# A nanobody against a Tenacibaculum S1 domain protein

The target is the S1 RNA-binding domain-containing protein from Tenacibaculum.

Target sequence: MTNKRTIANWEKLKLEIQIGDILYGEVFKVEPYGVYVDINKDFYGIVLAPYIGKRNISLDEFPKLGEKLKVMVIHFSEFNGEFTYVSLSMKKDDIH

Starting nanobody, numbered sequentially along the chain: QVQLVESGGGSVQAGGSLRLSCAASGTTSSVNIYGWFRQAPGKEREGVAALLLPIGEPYYADSVKGRFTVSLDNAKNTVYLQMNSLKPEDTALYYCAATDKLSTDFLDVSSYSYWGQGTQVTVSA

Co-folded model of the target and the binder:
Amino acid sequence: MTNKRTIANWEKLKLEIQIGDILYGEVFKVEPYGVYVDINKDFYGIVLAPYIGKRNISLDEFPKLGEKLKVMVIHFSEFNGEFTYVSLSMKKDDIH
Amino acid sequence: QVQLVESGGGSVQAGGSLRLSCAASGTTSSVNIYGWFRQAPGKEREGVAALLLPIGEPYYADSVKGRFTVSLDNAKNTVYLQMNSLKPEDTALYYCAATDKLSTDFLDVSSYSYWGQGTQVTVSA
Repeated sequence: MTNKRTIANWEKLKLEIQIGDILYGEVFKVEPYGVYVDINKDFYGIVLAPYIGKRNISLDEFPKLGEKLKVMVIHFSEFNGEFTYVSLSMKKDDIH
Repeated sequence: QVQLVESGGGSVQAGGSLRLSCAASGTTSSVNIYGWFRQAPGKEREGVAALLLPIGEPYYADSVKGRFTVSLDNAKNTVYLQMNSLKPEDTALYYCAATDKLSTDFLDVSSYSYWGQGTQVTVSA
């Protein structure tokens, strides 16, 4: 199957959305370090645990699978070109 | 099973830069998070920076954000802490740390299993 998560599509995404933009998405995976969010783009987002609310947030306070979130784009994460995603925040000060 | 050896500490005037190195050996393929911590005289050890390897994401304490950068050279199994715009308040013994576990608090000392011996950083006014 053709993978839509290509360099060309990543560069296109960075023209479509900008740091500070408000997006709406749905949680599709939960990990101790954060939650993965489907933002209806070729790439997904991640809200790291400290960006859910506060640094010492407990797993009980994480958004649940299927929960719809209001999020803000805080940066575009590229780890040696191997792992790319949109870094998101749902902190009140960021999404207000 | 992970050994960490820090180097690169020293003395520098305020406004200067230093780059710390942490050579990792042993079962490094199992590491999920590398961290940098520091301890000033009379204070508790505090988290400075972390690198979350599953997603390649750095995380910084507010006091160093914008001034410090953590990175990894996979070929050398070496973690770096680039420290710019140093202040006297950054004076401390700096430790490299690692863990094979995932946690929600990346800068908590209790989240880390492996520690180096530390390298001293002294910033004079």

Every structure and binding outcome described here is a computational prediction, not a measurement.

## CDR2 beside target Tyr33 and Ile46

The first mutant changes binder Ile55 to Tyr in CDR2, and predicted affinity falls sharply. Ile55 lies against target Tyr33, Ile46 and Tyr85, whereas the mutant cannot be placed reliably on the target. The aromatic ring may be too bulky for this hydrophobic patch.

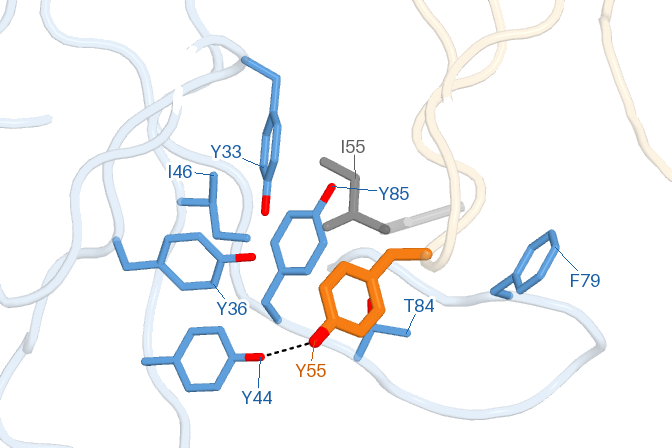
Ile55 to Tyr, with the old side chain in gray, the new in orange, and target residues including Tyr33, Ile46 and Tyr85 in blue. These views use one predicted model apiece and draw its polar contacts as dashes; the text goes by what most predictions agree on, which may be fewer bonds.

## The loops around target Pro32 and Arg55

Combining Gly56 to Asp in CDR2 with Asp105 to Glu in CDR3 leaves predicted affinity about the same, so neither is kept. Gly56 only grazes target Phe79, and Asp56 finds no steady partner. Asp105 forms a salt bridge with target Arg55, while the longer Glu105 instead hydrogen-bonds to the backbone of target Asn56. One polar contact may compensate for the other.

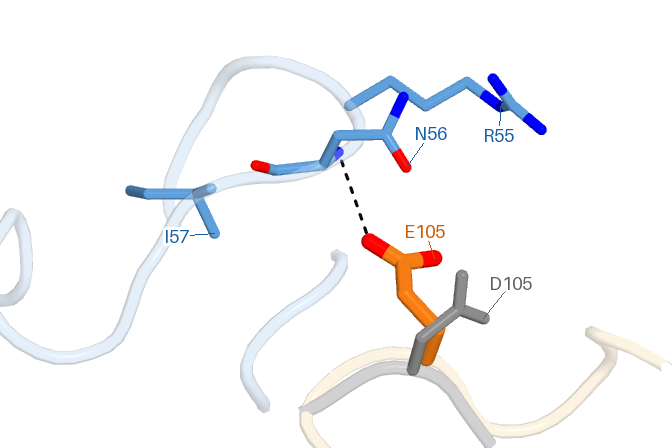
Asp105 to Glu beside target Arg55, Asn56 and Ile57.

With Leu102 to Tyr and Asp105 to Gln, both in CDR3, predicted affinity is lower. Leu102 touches target Pro32 and Tyr33, but tyrosine keeps only Pro32. Neutral Gln105 gives up the salt bridge and hydrogen-bonds to the backbone of target Ile57. Either substitution could be responsible.

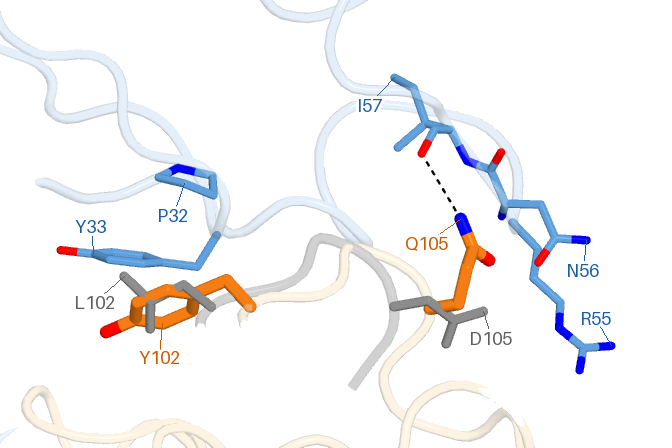
Leu102 to Tyr and Asp105 to Gln, with target Pro32, Tyr33, Arg55, Asn56 and Ile57.

Changing Ser103 to Val in CDR3 makes predicted affinity rise, and this mutant becomes the parent sequence for further substitutions. Both side chains only brush target Pro32 and Tyr33, so the contacts do not explain the gain. Valine, branched close to the backbone, might restrict the loop to a useful shape.

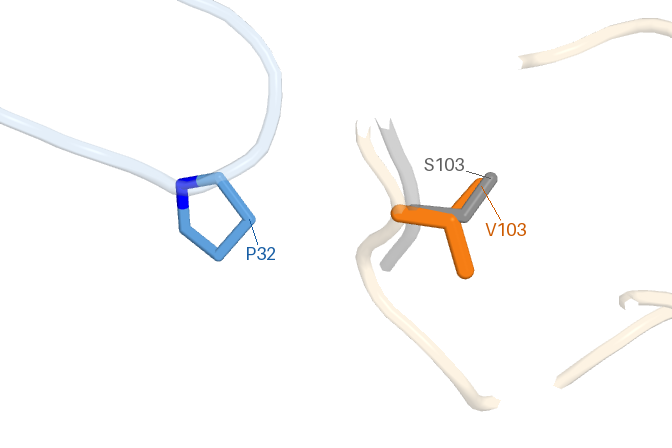
Ser103 to Val near target Pro32.

After Leu102 to His in CDR3, the modelled interface deteriorates severely. Histidine keeps target Pro32 but loses Tyr33. Over in CDR2, binder Leu52 also loses target Tyr33, and binder Ile55 parts from target Ile46 and Tyr85. A change in one loop appears to unseat the other.

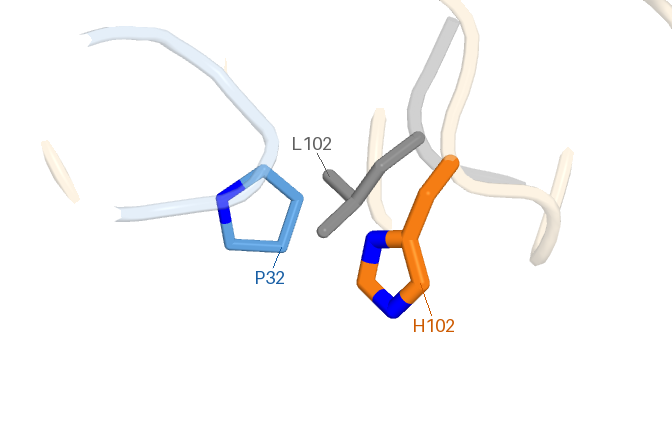
Leu102 to His beside target Pro32, with the old binder laid onto the new pose.

Predicted affinity is essentially unchanged by Asp108 to Glu in CDR3. Aspartate scarcely reaches target Arg55, while the longer glutamate forms a salt bridge with it. The cost of shedding water and ordering flexible side chains may cancel the attraction. The parent sequence keeps Asp108.

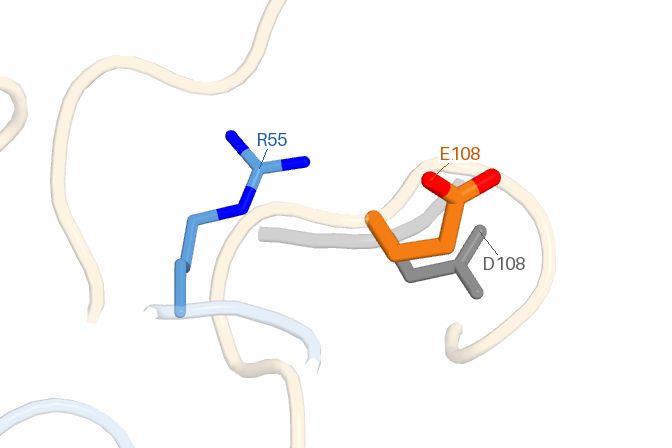
Asp108 to Glu next to target Arg55.

The next mutant pairs Leu52 to Met in CDR2 with Leu102 to Asp in CDR3, and its predicted affinity is much lower. Methionine preserves the contact with target Tyr33. Asp102 loses that ring and retains only target Pro32, from which binder Thr104 separates. Charge beside a nonpolar surface could be costly, as could methionine's flexibility, but the pair does not separate these effects.

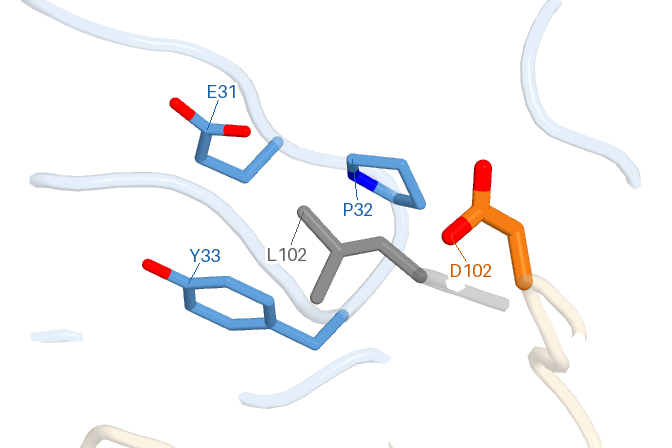
Leu102 to Asp with target Glu31, Pro32 and Tyr33.

## The surface around target Leu48 and Pro50

Val103 to Phe together with Phe106 to Ile, both in CDR3, makes predicted affinity fall steeply. In the parent sequence Val103 is peripheral, while Phe106 rests on target Tyr33, Leu48 and Pro50. The mutant has no dependable binding position. Losing the broad ring at 106 is a plausible cause, although bulk at 103 may contribute.

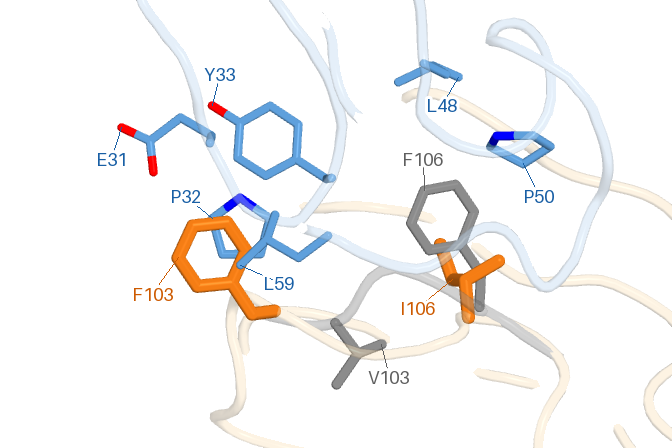
Val103 to Phe and Phe106 to Ile, laid onto the parent pose near target Pro32, Tyr33, Leu48 and Pro50.

With Leu52 to Ile and Glu57 to Asp in CDR2, the modelled interface improves, and both enter the parent sequence. Ile52 keeps target Tyr33 and adds Leu48. Glu57 touches target Leu48 and hydrogen-bonds to His75, Ser77 and Tyr85; the shorter Asp57 bonds to target Ser77 and Ser87. Nearby, binder Leu53 and Pro54 gain target Phe79 and Tyr33 respectively, and binder Ile55 trades target Tyr33 for Tyr36. The loop seems to settle into a better fit, though neither substitution can be credited alone.

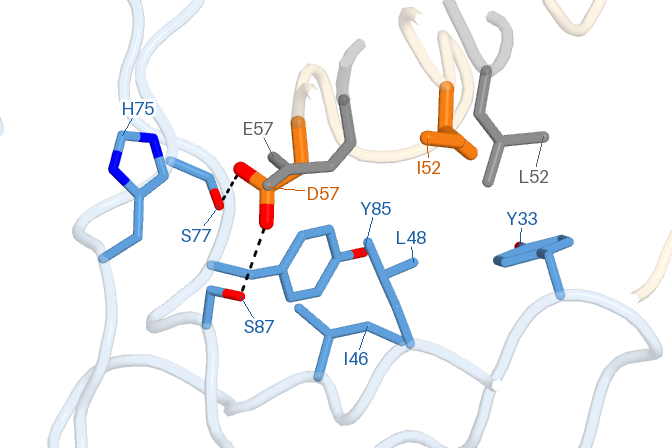
Leu52 to Ile and Glu57 to Asp among target Tyr33, Leu48, His75, Ser77, Tyr85 and Ser87.

Phe106 to Leu, alone in CDR3, gives far lower predicted affinity. The ring that spans target Tyr33, Leu48 and Pro50 is gone, and no reliable complex emerges. Together with the earlier isoleucine mutant, this suggests that the site needs the size or flat face of an aromatic ring as well as hydrophobicity.

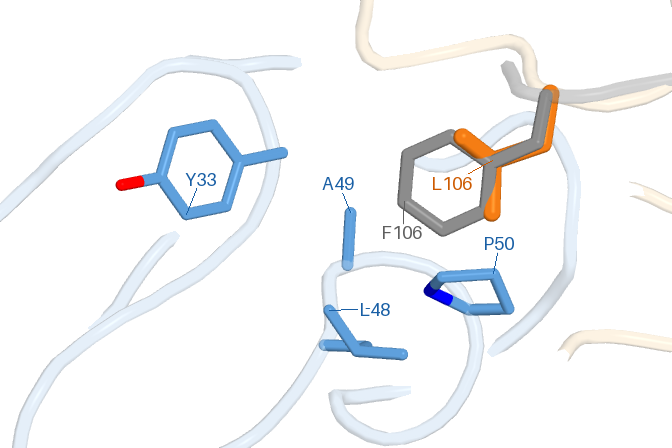
Phe106 to Leu, laid onto the parent pose beside target Tyr33, Leu48, Ala49 and Pro50.

When the substitution is Val103 to Leu in CDR3, predicted affinity holds roughly steady, and valine stays. Leucine likewise only skims target Pro32 and Tyr33, while binder Leu107 loses target Arg55. The extra carbon apparently finds nothing useful to cover.

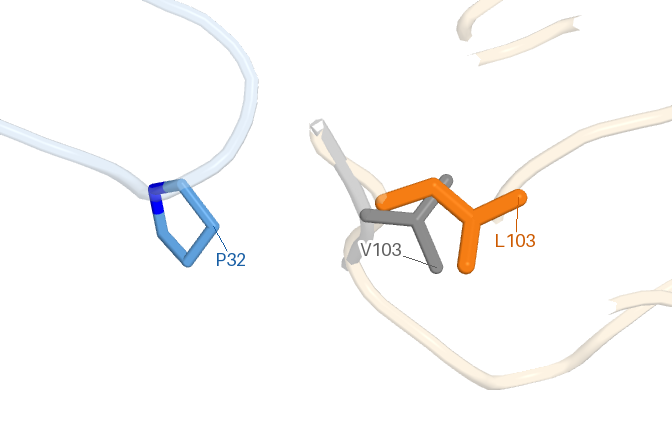
Val103 to Leu near target Pro32.

A mutant carrying Ile52 to Gly and Tyr59 to Leu in CDR2 shows a large fall in predicted affinity. In the parent sequence, Ile52 contacts target Tyr33 and Leu48, and Tyr59 lies against target Pro50, Tyr51 and Arg55. The mutant's placement is uncertain. Glycine removes a side chain and loosens the backbone, while leucine removes a ring, so both could do harm.

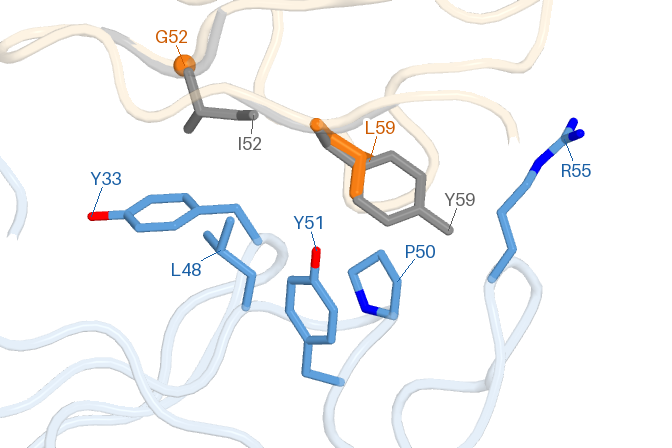
Ile52 to Gly and Tyr59 to Leu, laid onto the parent pose with target Tyr33, Leu48, Pro50, Tyr51 and Arg55.

When Tyr59 to Leu is paired instead with neighboring Pro58 to Thr, the modelled interface deteriorates greatly. Leu59 retains target Pro50 and Tyr51 but misses Arg55, which binder Leu107 also loses. Pro58 lightly touches target Leu48 and His75, and Thr58 grazes only His75. Binder Asp57 gains a hydrogen bond to target His75 without rescuing the mutant. Losing tyrosine's reach is a likely explanation, but threonine may share the blame.

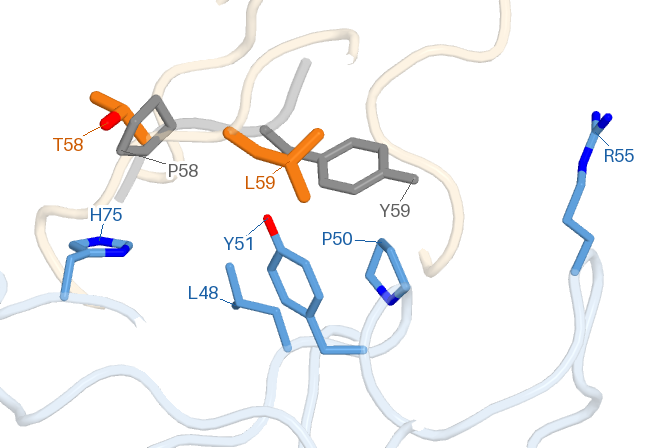
Pro58 to Thr and Tyr59 to Leu with target Leu48, Pro50, Tyr51, Arg55 and His75.

For Ile55 to Val plus Pro58 to Ala in CDR2, predicted affinity is higher, and both are carried forward. Val55 keeps target Tyr36, Ile46 and Tyr85, but gives up target Leu48 and a backbone hydrogen bond to Thr84. Ala58 remains marginal, and binder Asp57 now rests against target Leu48. These contacts do not clearly account for the gain; a smaller side chain or release of proline's constraint may let the loop relax.

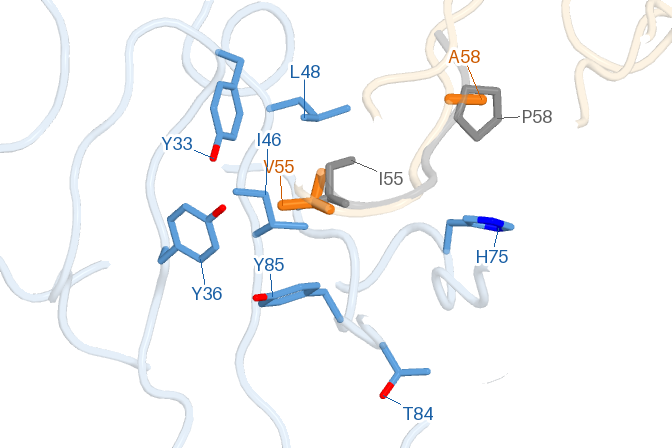
Ile55 to Val and Pro58 to Ala among target Tyr36, Ile46, Leu48, His75, Thr84 and Tyr85.

## The flanks at target Pro32 and Tyr51

Leu102 to Asp with Thr104 to Ser in CDR3 leaves predicted affinity about level, and the parent sequence stands. Asp102 keeps target Pro32, loses Tyr33 and sits near the like charge of target Glu31. Thr104 contacts target Pro32 and Phe62, whereas serine makes only glancing contacts. The contacts do not explain this tolerance. Asp102 is evidently acceptable in some settings, so the earlier fall may reflect Met52 or the different parent sequence.

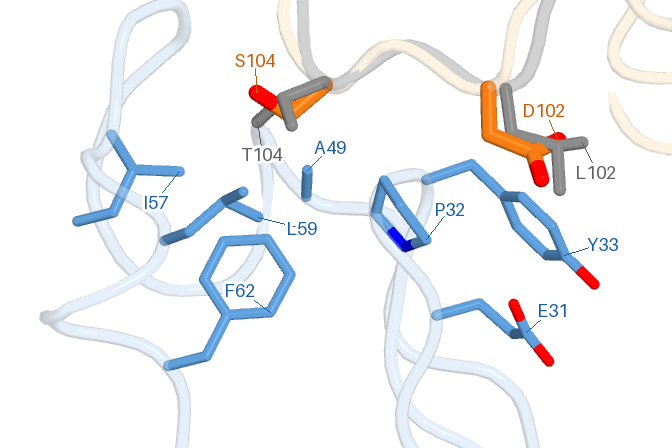
Leu102 to Asp and Thr104 to Ser near target Glu31, Pro32, Tyr33 and Phe62.

With Tyr59 to Arg in CDR2 and Val103 to Met in CDR3, predicted affinity falls a long way. No trustworthy arrangement replaces the one in which Tyr59 meets target Pro50, Tyr51 and Arg55. Since position 103 hardly touches the target and tolerates leucine, suspicion falls mainly on Arg59, which removes the ring and could repel target Arg55. Its effect is not isolated, however.

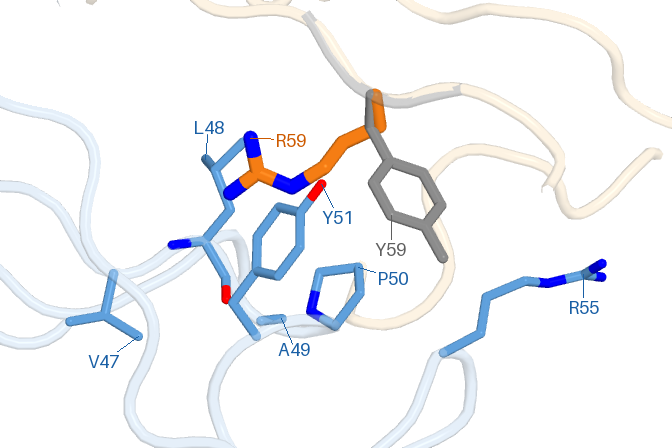
Tyr59 to Arg, laid onto the parent pose beside target Pro50, Tyr51 and Arg55.

## The whole interface

The best design carries Leu52 to Ile, Ile55 to Val, Glu57 to Asp, Pro58 to Ala and Ser103 to Val. Its complex is modelled with confidence, and its predicted affinity is far higher than that of the starting nanobody.

Final sequence: QVQLVESGGGSVQAGGSLRLSCAASGTTSSVNIYGWFRQAPGKEREGVAALILPVGDAYYADSVKGRFTVSLDNAKNTVYLQMNSLKPEDTALYYCAATDKLVTDFLDVSSYSYWGQGTQVTVSA

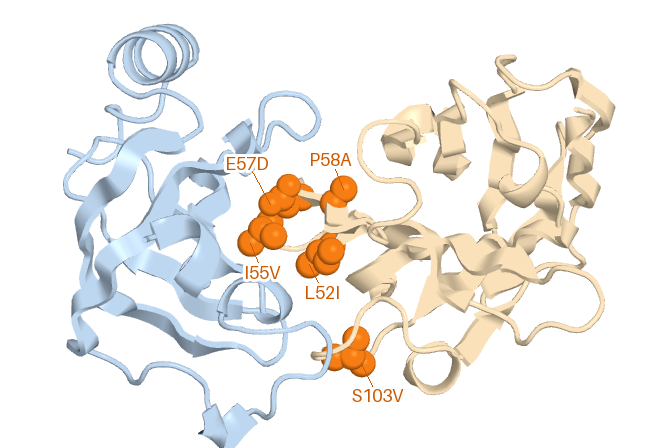
The final complex, with the target in pale blue, the binder in pale orange and side chains that differ from the start as orange spheres.

The predictions favor a binder that covers target Tyr33, Leu48 and Pro50 from both loops. CDR2 does best with compact, branched hydrophobic residues: Ile52 against target Tyr33 and Leu48, and Val55 against target Tyr36, Ile46 and Tyr85. Beside them, a short acid at 57 accepts hydrogen bonds from target Ser77 and Ser87. Aromatic rings are favored at binder 106 and probably at 59, where the evidence comes only from paired substitutions.

In CDR3, the favored design keeps Leu102 and Thr104 against target Pro32, pairs Asp105 with target Arg55, and has a modest aliphatic side chain at 103. The predictions argue against tyrosine at 55, histidine at 102 and an aliphatic replacement for Phe106, and less directly against glycine at 52 or leucine or arginine at 59. An added salt bridge to target Arg55 brings no clear predicted benefit, and the gains come from small changes in side-chain size and shape.